Designing a nanobody against an Asp23/Gls24 family protein

The target is an Asp23/Gls24 family envelope stress response protein from Candidatus Hakubella thermalkaliphila.

Target sequence: MISIKNEYGEIRISEEAIADIASCTAMQCYGVVGLAGRTFPKGIPDFLKKSLKKGVLVSQREDDSYDLDLYVVIEYGTRLAEVARNLCEQVRYQVESMTGARVGHVEVHVQRLKMDK

Starting nanobody, numbered sequentially: EVQLAESGGGLVEPGGSLRLSCAASGRTSNIVYMGWGRQAPGKQRELVATIGRRGSTKYVDSVKGRFTISRDNAKNTVYLQMNSLKPEDTAVYYCNAFYRAGITSFAQSWGQGTQVTVSS

Computed backbone of the complex, before any changes:
């Protein structure tokens, strides 16, 4: 991949870009009203906290592809399966096209928000 | 809420091996990662190994190549195979689960701990 910067930041910068693109794409998808990651327990690694504040967990596989876990809040009254499918498709597309990374699995973890809340 | 039950600690000589196990119960579908932390006397607890939902693993440098974290087919149970043990591995080892607790919140659970002592 092309995210070379210096000996310390190459791979980490790539994962940050993937997380940023996935997070931004998710917030633009129909039915998504938010991302998880506001409150965290003490003592977790800074990398995990930073990633999950964006609502996205990026995991590199052995074959150098990336798995993505999205922790989203979805608006009440939307069709969950269709929202989730569209979200997975859009995130995969944007990440692959903008970074050149190979995306393996995209999983959406949903919490549904009630209409008047 | 996730409950953890762990076992497998003990006394071993340097170079020996131990296998820790931990069974999770409760709301296990919300688990993001499971892992093992350890706390040596006078030190803060540190995570030493984690395993994700699909089996991705991470280790701290001091245990790479010696410790292997795994999950079994029944899921919700994780193991830590500890080989080539050194006196500096002496600590209380705690099972850990990190999970989504609410709409915007994450939380973790720790087991009660099991003592591992490496001494000649």
């Amino acid at each position: 991949m092309i995210s070379i910067k210096n000996e310390y930041g190459e791979i980490r910068i790539s994962e940050e870009a993937i997380a940023d693109i996935a997070s931004c794409t998710a917030m633009q998808c129909y039915g998504v009203v938010g991302l998880a990651g506001r409150t965290f327990p003490k003592g977790i690694p800074d990398f995990l906290k930073k990633s999950l504040k964006k609502g996205v967990l990026v995991s590199q596989r052995e074959d150098d592809s990336y798995d993505l876990d999205l922790y989203v809040v979805i608006e009440y009254g939307t069709r969950l399966a269709e929202v989730a499918r569209n979200l997975c498709e859009q995130v995969r597309y944007q990440v692959e096209s903008m970074t050149g990374a190979r995306v393996g699995h995209v999983e959406v973890h949903v919490q549904r928000l009630k209409m008047d809340k | 809420e996730v409950q953890l039950a762990e076992s497998g600690g003990g006394l071993v000589e340097p170079g020996g091996s131990l296998r820790l196990s931990c069974a999770a119960s409760g709301r296990t579908s919300n688990i993001v990662y499971m892992g093992w932390g350890r706390q040596a006397p006078g030190k803060q607890r540190e995570l030493v190994a984690t395993i994700g939902r699909r089996g991705s693993t991470k280790y701290v440098d001091s245990v790479k190549g010696r410790f292997t974290i795994s999950r079994d087919n029944a899921k919700n149970t994780v193991y830590l195979q500890m080989n080539s043990l050194k006196p500096e591995d002496t600590a209380v080892y705690y099972c850990n689960a990190f999970y989504r607790a609410g709409i915007t919140s994450f939380a973790q659970s720790w087991g009660q701990g099991t003592q591992v002592t490496v001494s000649s």

All structures and effects reported here are computed by a model, not measured.

The starting nanobody is the first template. Its Arg53 pairs with target Glu107 and touches His109, Phe98 rests on target Pro41, Ile44 and Leu52, and Gly102 grazes target Gln111. What does R53F+F98L+G102I do?

Prediction: The candidate ranks lower. Phe53 keeps His109 but cannot form the salt bridge, Leu98 loses Leu52, and Ile102 adds nothing. Binder Arg100 also loses its hydrogen bonds to the target backbone. These polar losses may explain the drop.

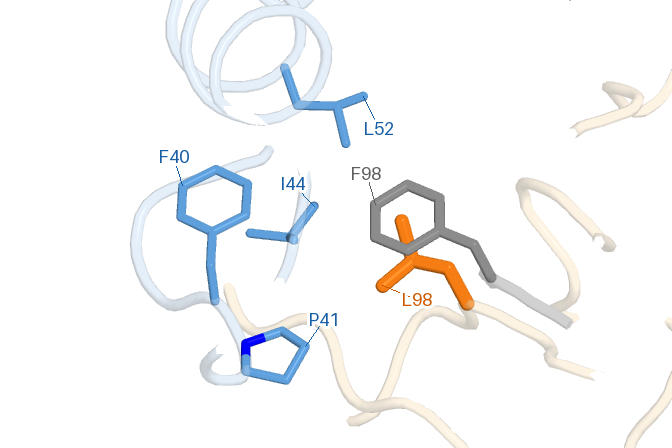
F98L near target Pro41, Ile44 and Leu52, with the old side chain gray, the new one orange and target residues blue. These views use one predicted model apiece and draw its polar contacts as dashes; the discussion ignores those that don't recur across predictions.

Binder Val32 touches target Tyr71, Gly102 lies near target Gln111, and Thr104 bonds backbone to backbone with the target's Gly37–Thr39 loop. How does V32W+G102L+T104N fare?

Prediction: Predicted affinity falls sharply, and the model cannot place the nanobody reliably. Added bulk may crowd the interface, but no single substitution can be blamed.

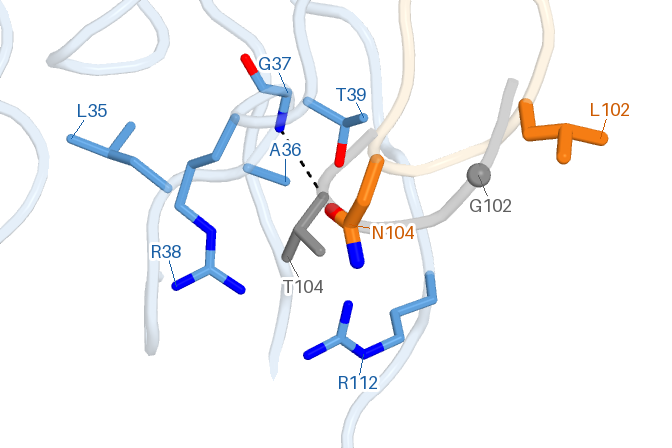
T104N and G102L with target Gly37, Arg38, Thr39 and Arg112.

Binder Arg54 forms salt bridges with target Asp67, Asp69 and Glu107. Binder Ala107 skims target Pro41, while Gln108 lies against that proline and bonds to the Lys42 backbone. What follows from R54Y+A107I+Q108Y?

Prediction: The predicted effect is strongly negative, with no dependable binding geometry. Removing a positive charge from an acidic patch is a plausible cause, though the other substitutions may contribute.

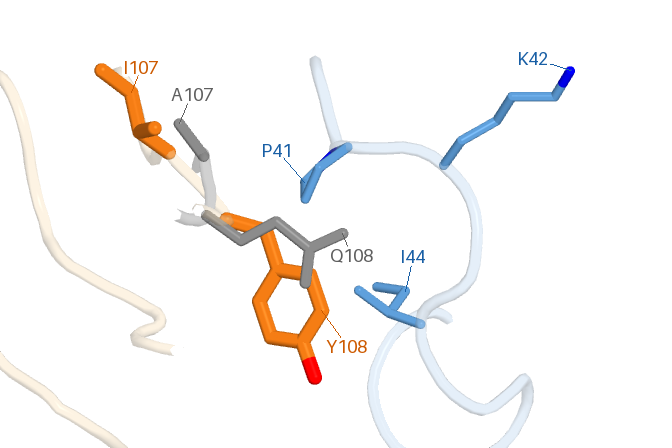
Q108Y and A107I, overlaid on the template's pose, beside target Pro41, Lys42 and Ile44.

In CDR3, binder Phe106 sits among target Ala36, Gly37, Phe40, Leu52 and Tyr71, with its backbone bonded to Thr39. What happens with F106L alone?

Prediction: The candidate ranks far lower, and its placement is uncertain. Leucine is also hydrophobic, so the pocket probably needs the ring's size and flat shape as well.

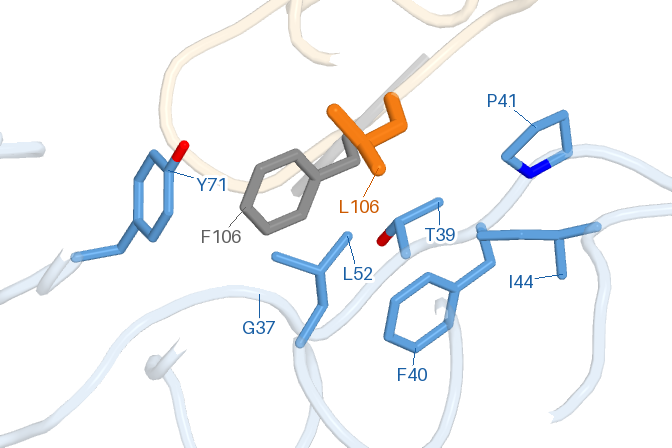
F106L among target Gly37, Phe40, Leu52 and Tyr71.

And F106G, which removes the side chain from that pocket altogether?

Prediction: It is predicted to bind much more weakly, again without a trustworthy pose. Glycine presumably leaves the pocket empty and loosens the binder's loop.

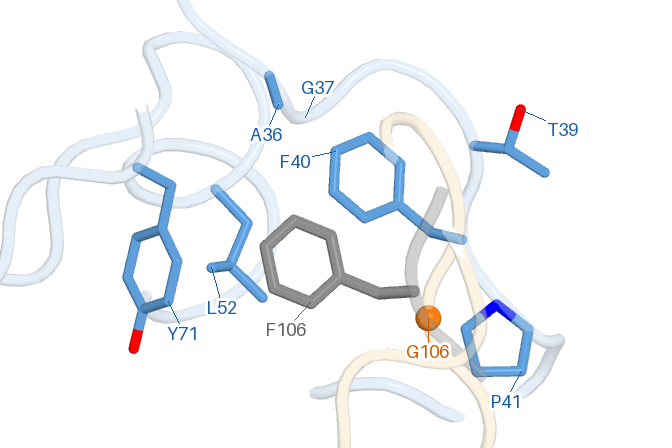
F106G with target Ala36, Phe40, Leu52 and Tyr71.

What about F106I, with a beta-branched side chain in place of the same ring?

Prediction: Predicted affinity falls. Ile106 keeps the Thr39 backbone bond and touches target Phe40, Pro41 and Leu52, but misses Ala36, Gly37 and Tyr71, suggesting an incompletely filled pocket. The contacts do not explain why it suffers less than leucine.

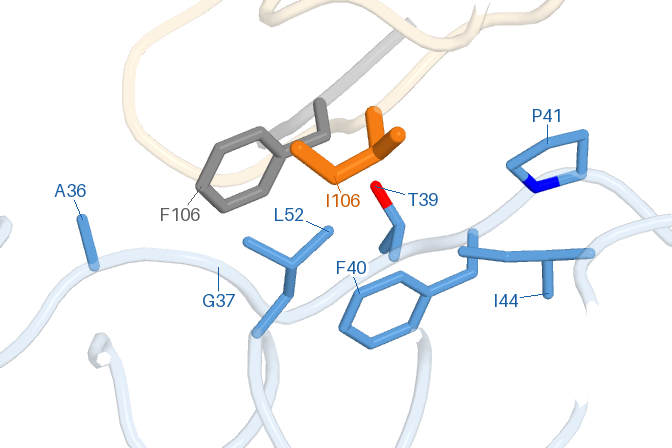
F106I near target Thr39, Phe40, Pro41 and Leu52.

In CDR2, binder Ser56 and Lys58 only brush target Ser59 and Phe47, respectively. In CDR3, Ile103 lies on target Val73 and Leu113. How does S56T+K58V+I103F compare?

Prediction: It ranks lower. Thr56 remains marginal and Val58 makes no lasting contact, while Phe103 extends its reach to target Gln111 and Arg112. The broader contact does not deliver a net gain, and the cause of the loss is unclear.

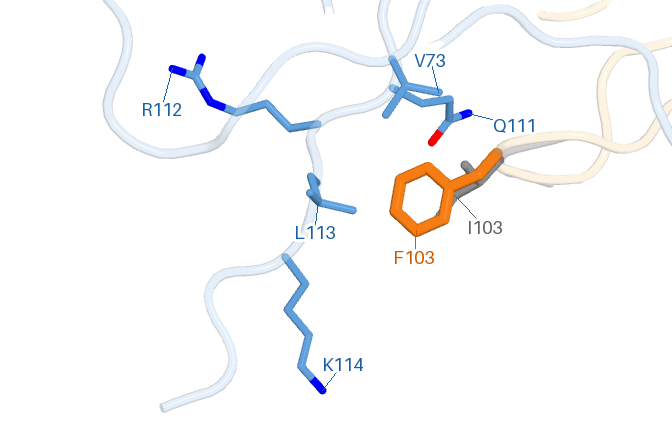
I103F with target Val73, Gln111, Arg112 and Leu113.

Binder Gly102 is at the edge of target Gln111, and Phe106 occupies the pocket by target Phe40 and Tyr71. What is the effect of G102S+F106V?

Prediction: The predicted effect is negative. Ser102 finds no stable partner. Val106, like isoleucine, misses Ala36, Gly37 and Tyr71, and binder Arg54 loses its salt bridge to target Asp67. The missing ring is again the likely problem.

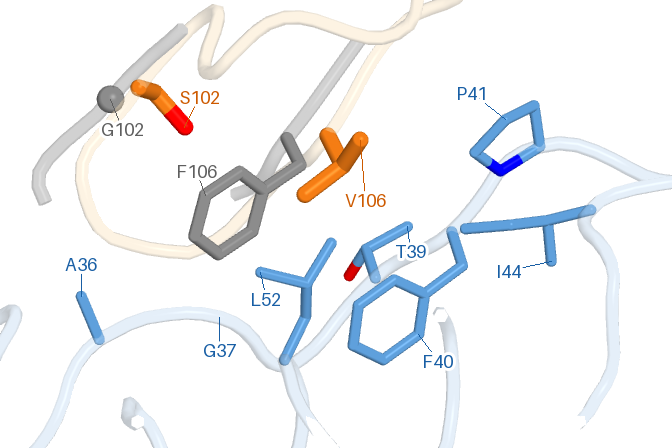
F106V and G102S, with target Thr39, Phe40, Pro41 and Leu52.

Binder Arg100 lies along target Tyr71 and Gln111 and hydrogen-bonds to the backbone of Val72 and His109. Binder Ile103 touches target Val73 and Leu113, and Thr104 follows the Gly37–Thr39 loop. Where does R100M+I103M+T104Y rank?

Prediction: It ranks lower. Both methionines preserve the packing, and Tyr104 keeps the backbone bonds while adding target Gly34, Leu35 and Val73. Met100, however, cannot replace arginine's hydrogen bonds, which may outweigh the extra packing.

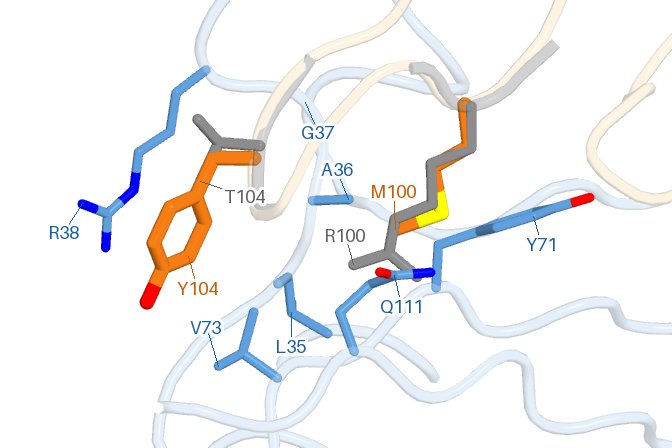
T104Y and R100M near target Leu35, Arg38, Tyr71, Val73 and Gln111.

Binder Ser56 has only slight contact with target Ser59, and Ile103 rests on target Val73 and Leu113. What does S56I+I103V do?

Prediction: Predicted affinity rises, and this candidate becomes the template. Ile56 lies across target Ser59, Arg61 and Asp67, while Val103 now touches Gln111. Isoleucine probably covers strand surface that serine could not reach, although either substitution could supply the gain. It comes despite binder Arg54 sitting near the like-charged target Arg61.

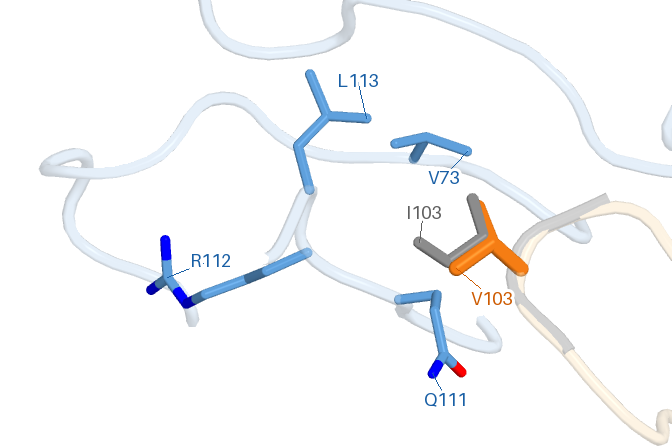
I103V with target Val73, Gln111 and Leu113.

In this template, binder Tyr33 in CDR1 touches target Leu48, Val103 touches target Gln111, and Phe106 remains in its pocket. How does Y33Q+V103T+F106A fare?

Prediction: It is predicted to bind far more weakly, and no reliable complex emerges. Given the single substitutions at 106, losing that ring could be enough, which leaves the other changes hard to judge.

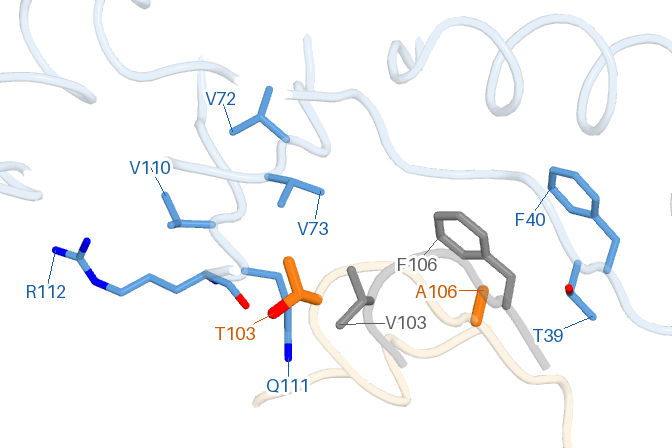
F106A and V103T, overlaid on the template's pose, with target Thr39, Phe40, Val73 and Gln111.

Binder Tyr33 meets target Leu48, Arg53 pairs with target Glu107, and Phe106 reaches target Phe40 and Tyr71. What comes of Y33I+R53H+F106I?

Prediction: The candidate ranks much lower, with its orientation unresolved. F106I alone cost the starting design less, so shortening residue 33 or giving up arginine's charge may add to the damage.

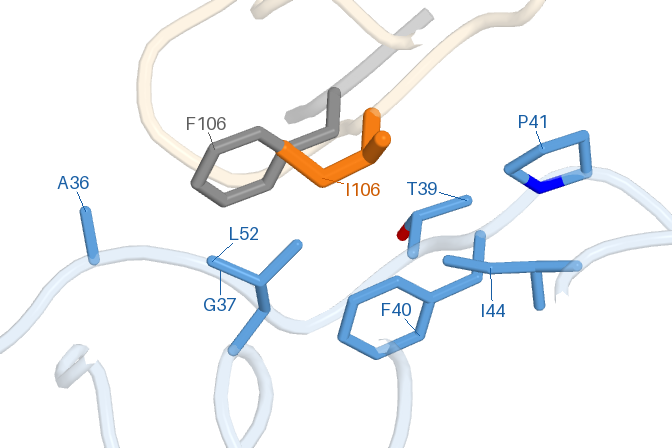
F106I beside target Ala36, Gly37, Phe40 and Leu52.

With binder Tyr33 against target Leu48 and Phe106 against target Phe40, Leu52 and Tyr71, what would Y33F+F106E do?

Prediction: Predicted affinity drops steeply, and the model settles on no convincing pose. Tyr33 gives up only a hydroxyl, so the likelier cause is a carboxylate placed in a largely nonpolar pocket.

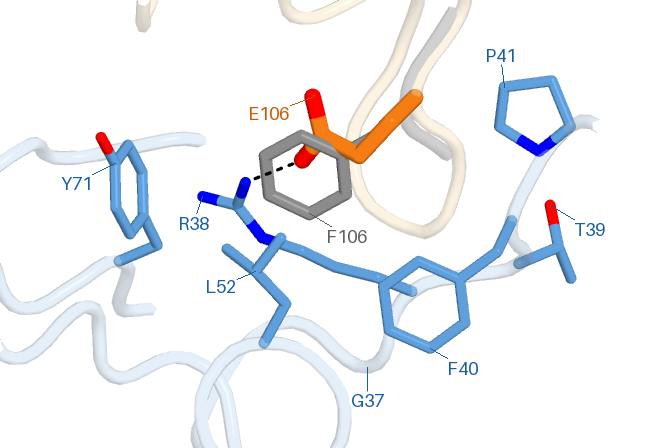
F106E among target Gly37, Phe40, Leu52 and Tyr71.

Binder Gly52 and Lys58 make no steady contacts in the template, while Phe98 touches target Pro41, Ile44, Leu48 and Leu52. How does G52N+K58R+F98L compare?

Prediction: The predicted effect is positive, and all three substitutions pass into the template. Asn52 hydrogen-bonds to target Ser59. Arg58 forms a salt bridge with target Glu15, lies against Phe47 and bonds to the Val58 backbone. Leu98 retains only Pro41 and Ile44, so the new CDR2 interactions are the more plausible source of the gain.

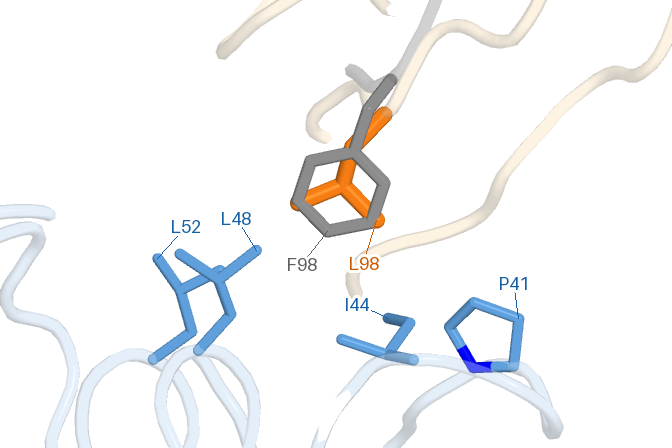
F98L with target Pro41, Ile44, Leu48 and Leu52.

Binder Val103 now rests on target Val73. What happens with V103A alone?

Prediction: The candidate is predicted to bind more tightly and becomes the template. Ala103 gives up the Val73 contact, and its backbone hydrogen-bonds to target Gln111. A smaller side chain may let the loop settle closer to the target strand.

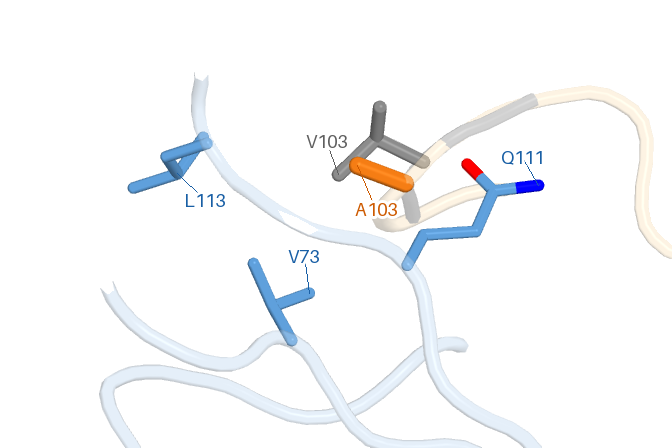
V103A near target Val73, Gln111 and Leu113.

Binder Tyr33 still lies on target Leu48, and Leu98 here touches target Pro41 and Leu52. Where does Y33R+L98F rank?

Prediction: It ranks far lower. Arg33 hardly reaches Leu48, Phe98 contacts Pro41, Ile44 and Leu48, and binder Asn52 loses its bond to target Ser59. Since earlier templates carried Phe98, the charge beside a hydrophobic helix is the stronger suspect.

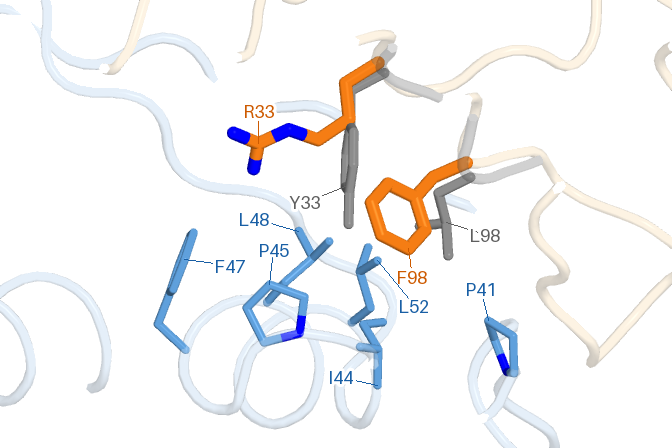
L98F and Y33R with target Pro41, Ile44, Phe47 and Leu48.

Binder Arg100 bonds to the target backbone at Val72 and His109, Phe106 fills the pocket by target Tyr71, and Gln108 bonds to the target's Lys42 backbone. What is the effect of R100L+F106L+Q108H?

Prediction: The predicted effect is strongly negative. Leu100 keeps only Tyr71, Leu106 loses Ala36 and Tyr71, and His108 touches Pro41 and Ile44 without the hydrogen bond. Binder Ala103 also loses its bond to Gln111. Poorer pocket filling and lost hydrogen bonds probably act together.

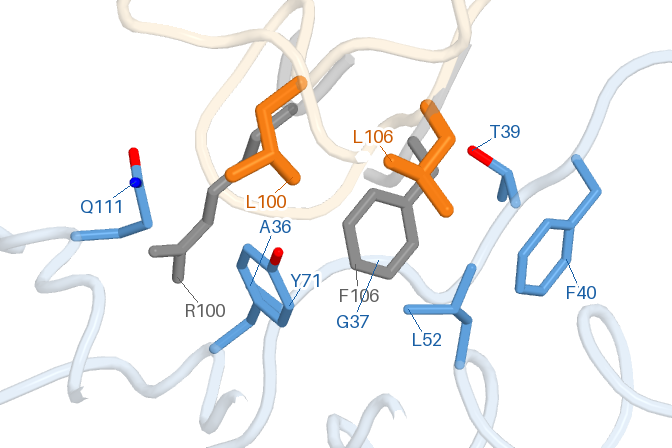
F106L and R100L with target Ala36, Phe40, Leu52, Tyr71 and Gln111.

The best design overall is the V103A candidate, which differs from the start by G52N+S56I+K58R+F98L+I103A. It ranks far higher than the starting nanobody, and its interface is modelled with confidence.

Final sequence: EVQLAESGGGLVEPGGSLRLSCAASGRTSNIVYMGWGRQAPGKQRELVATINRRGITRYVDSVKGRFTISRDNAKNTVYLQMNSLKPEDTAVYYCNALYRAGATSFAQSWGQGTQVTVSS

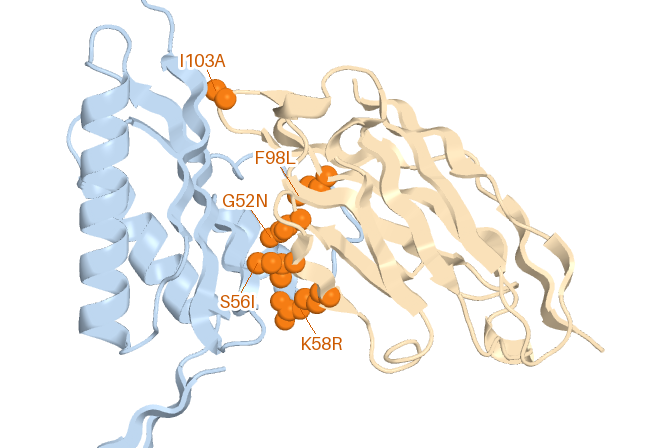
The final complex, with the target pale blue, the binder pale orange and the side chains that differ from the start as orange spheres.

For this target, the predictions most clearly favor phenylalanine at binder position 106, in the pocket formed by target Ala36, Gly37, Phe40, Leu52 and Tyr71. Around it, they favor a CDR3 whose backbone pairs with the target's Gly37–Thr39 loop, and a small alanine at 103 beside target Gln111. Evidence from combined substitutions supports keeping Arg100 and Gln108 for hydrogen bonds to the target backbone, Arg54 for the target's acidic Asp67, Asp69 and Glu107, and Tyr33 against target Leu48. Binder position 98 accommodates leucine or phenylalanine near target Pro41.

In CDR2, the favored set is Asn52 bonding to target Ser59, hydrophobic Ile56 over the neighboring strand surface, and Arg58 reaching target Glu15, though none was tested alone. The predictions argue against smaller or charged residues at 106, and less directly against a charge at 33 or trading hydrogen bonds and salt bridges for hydrophobic bulk.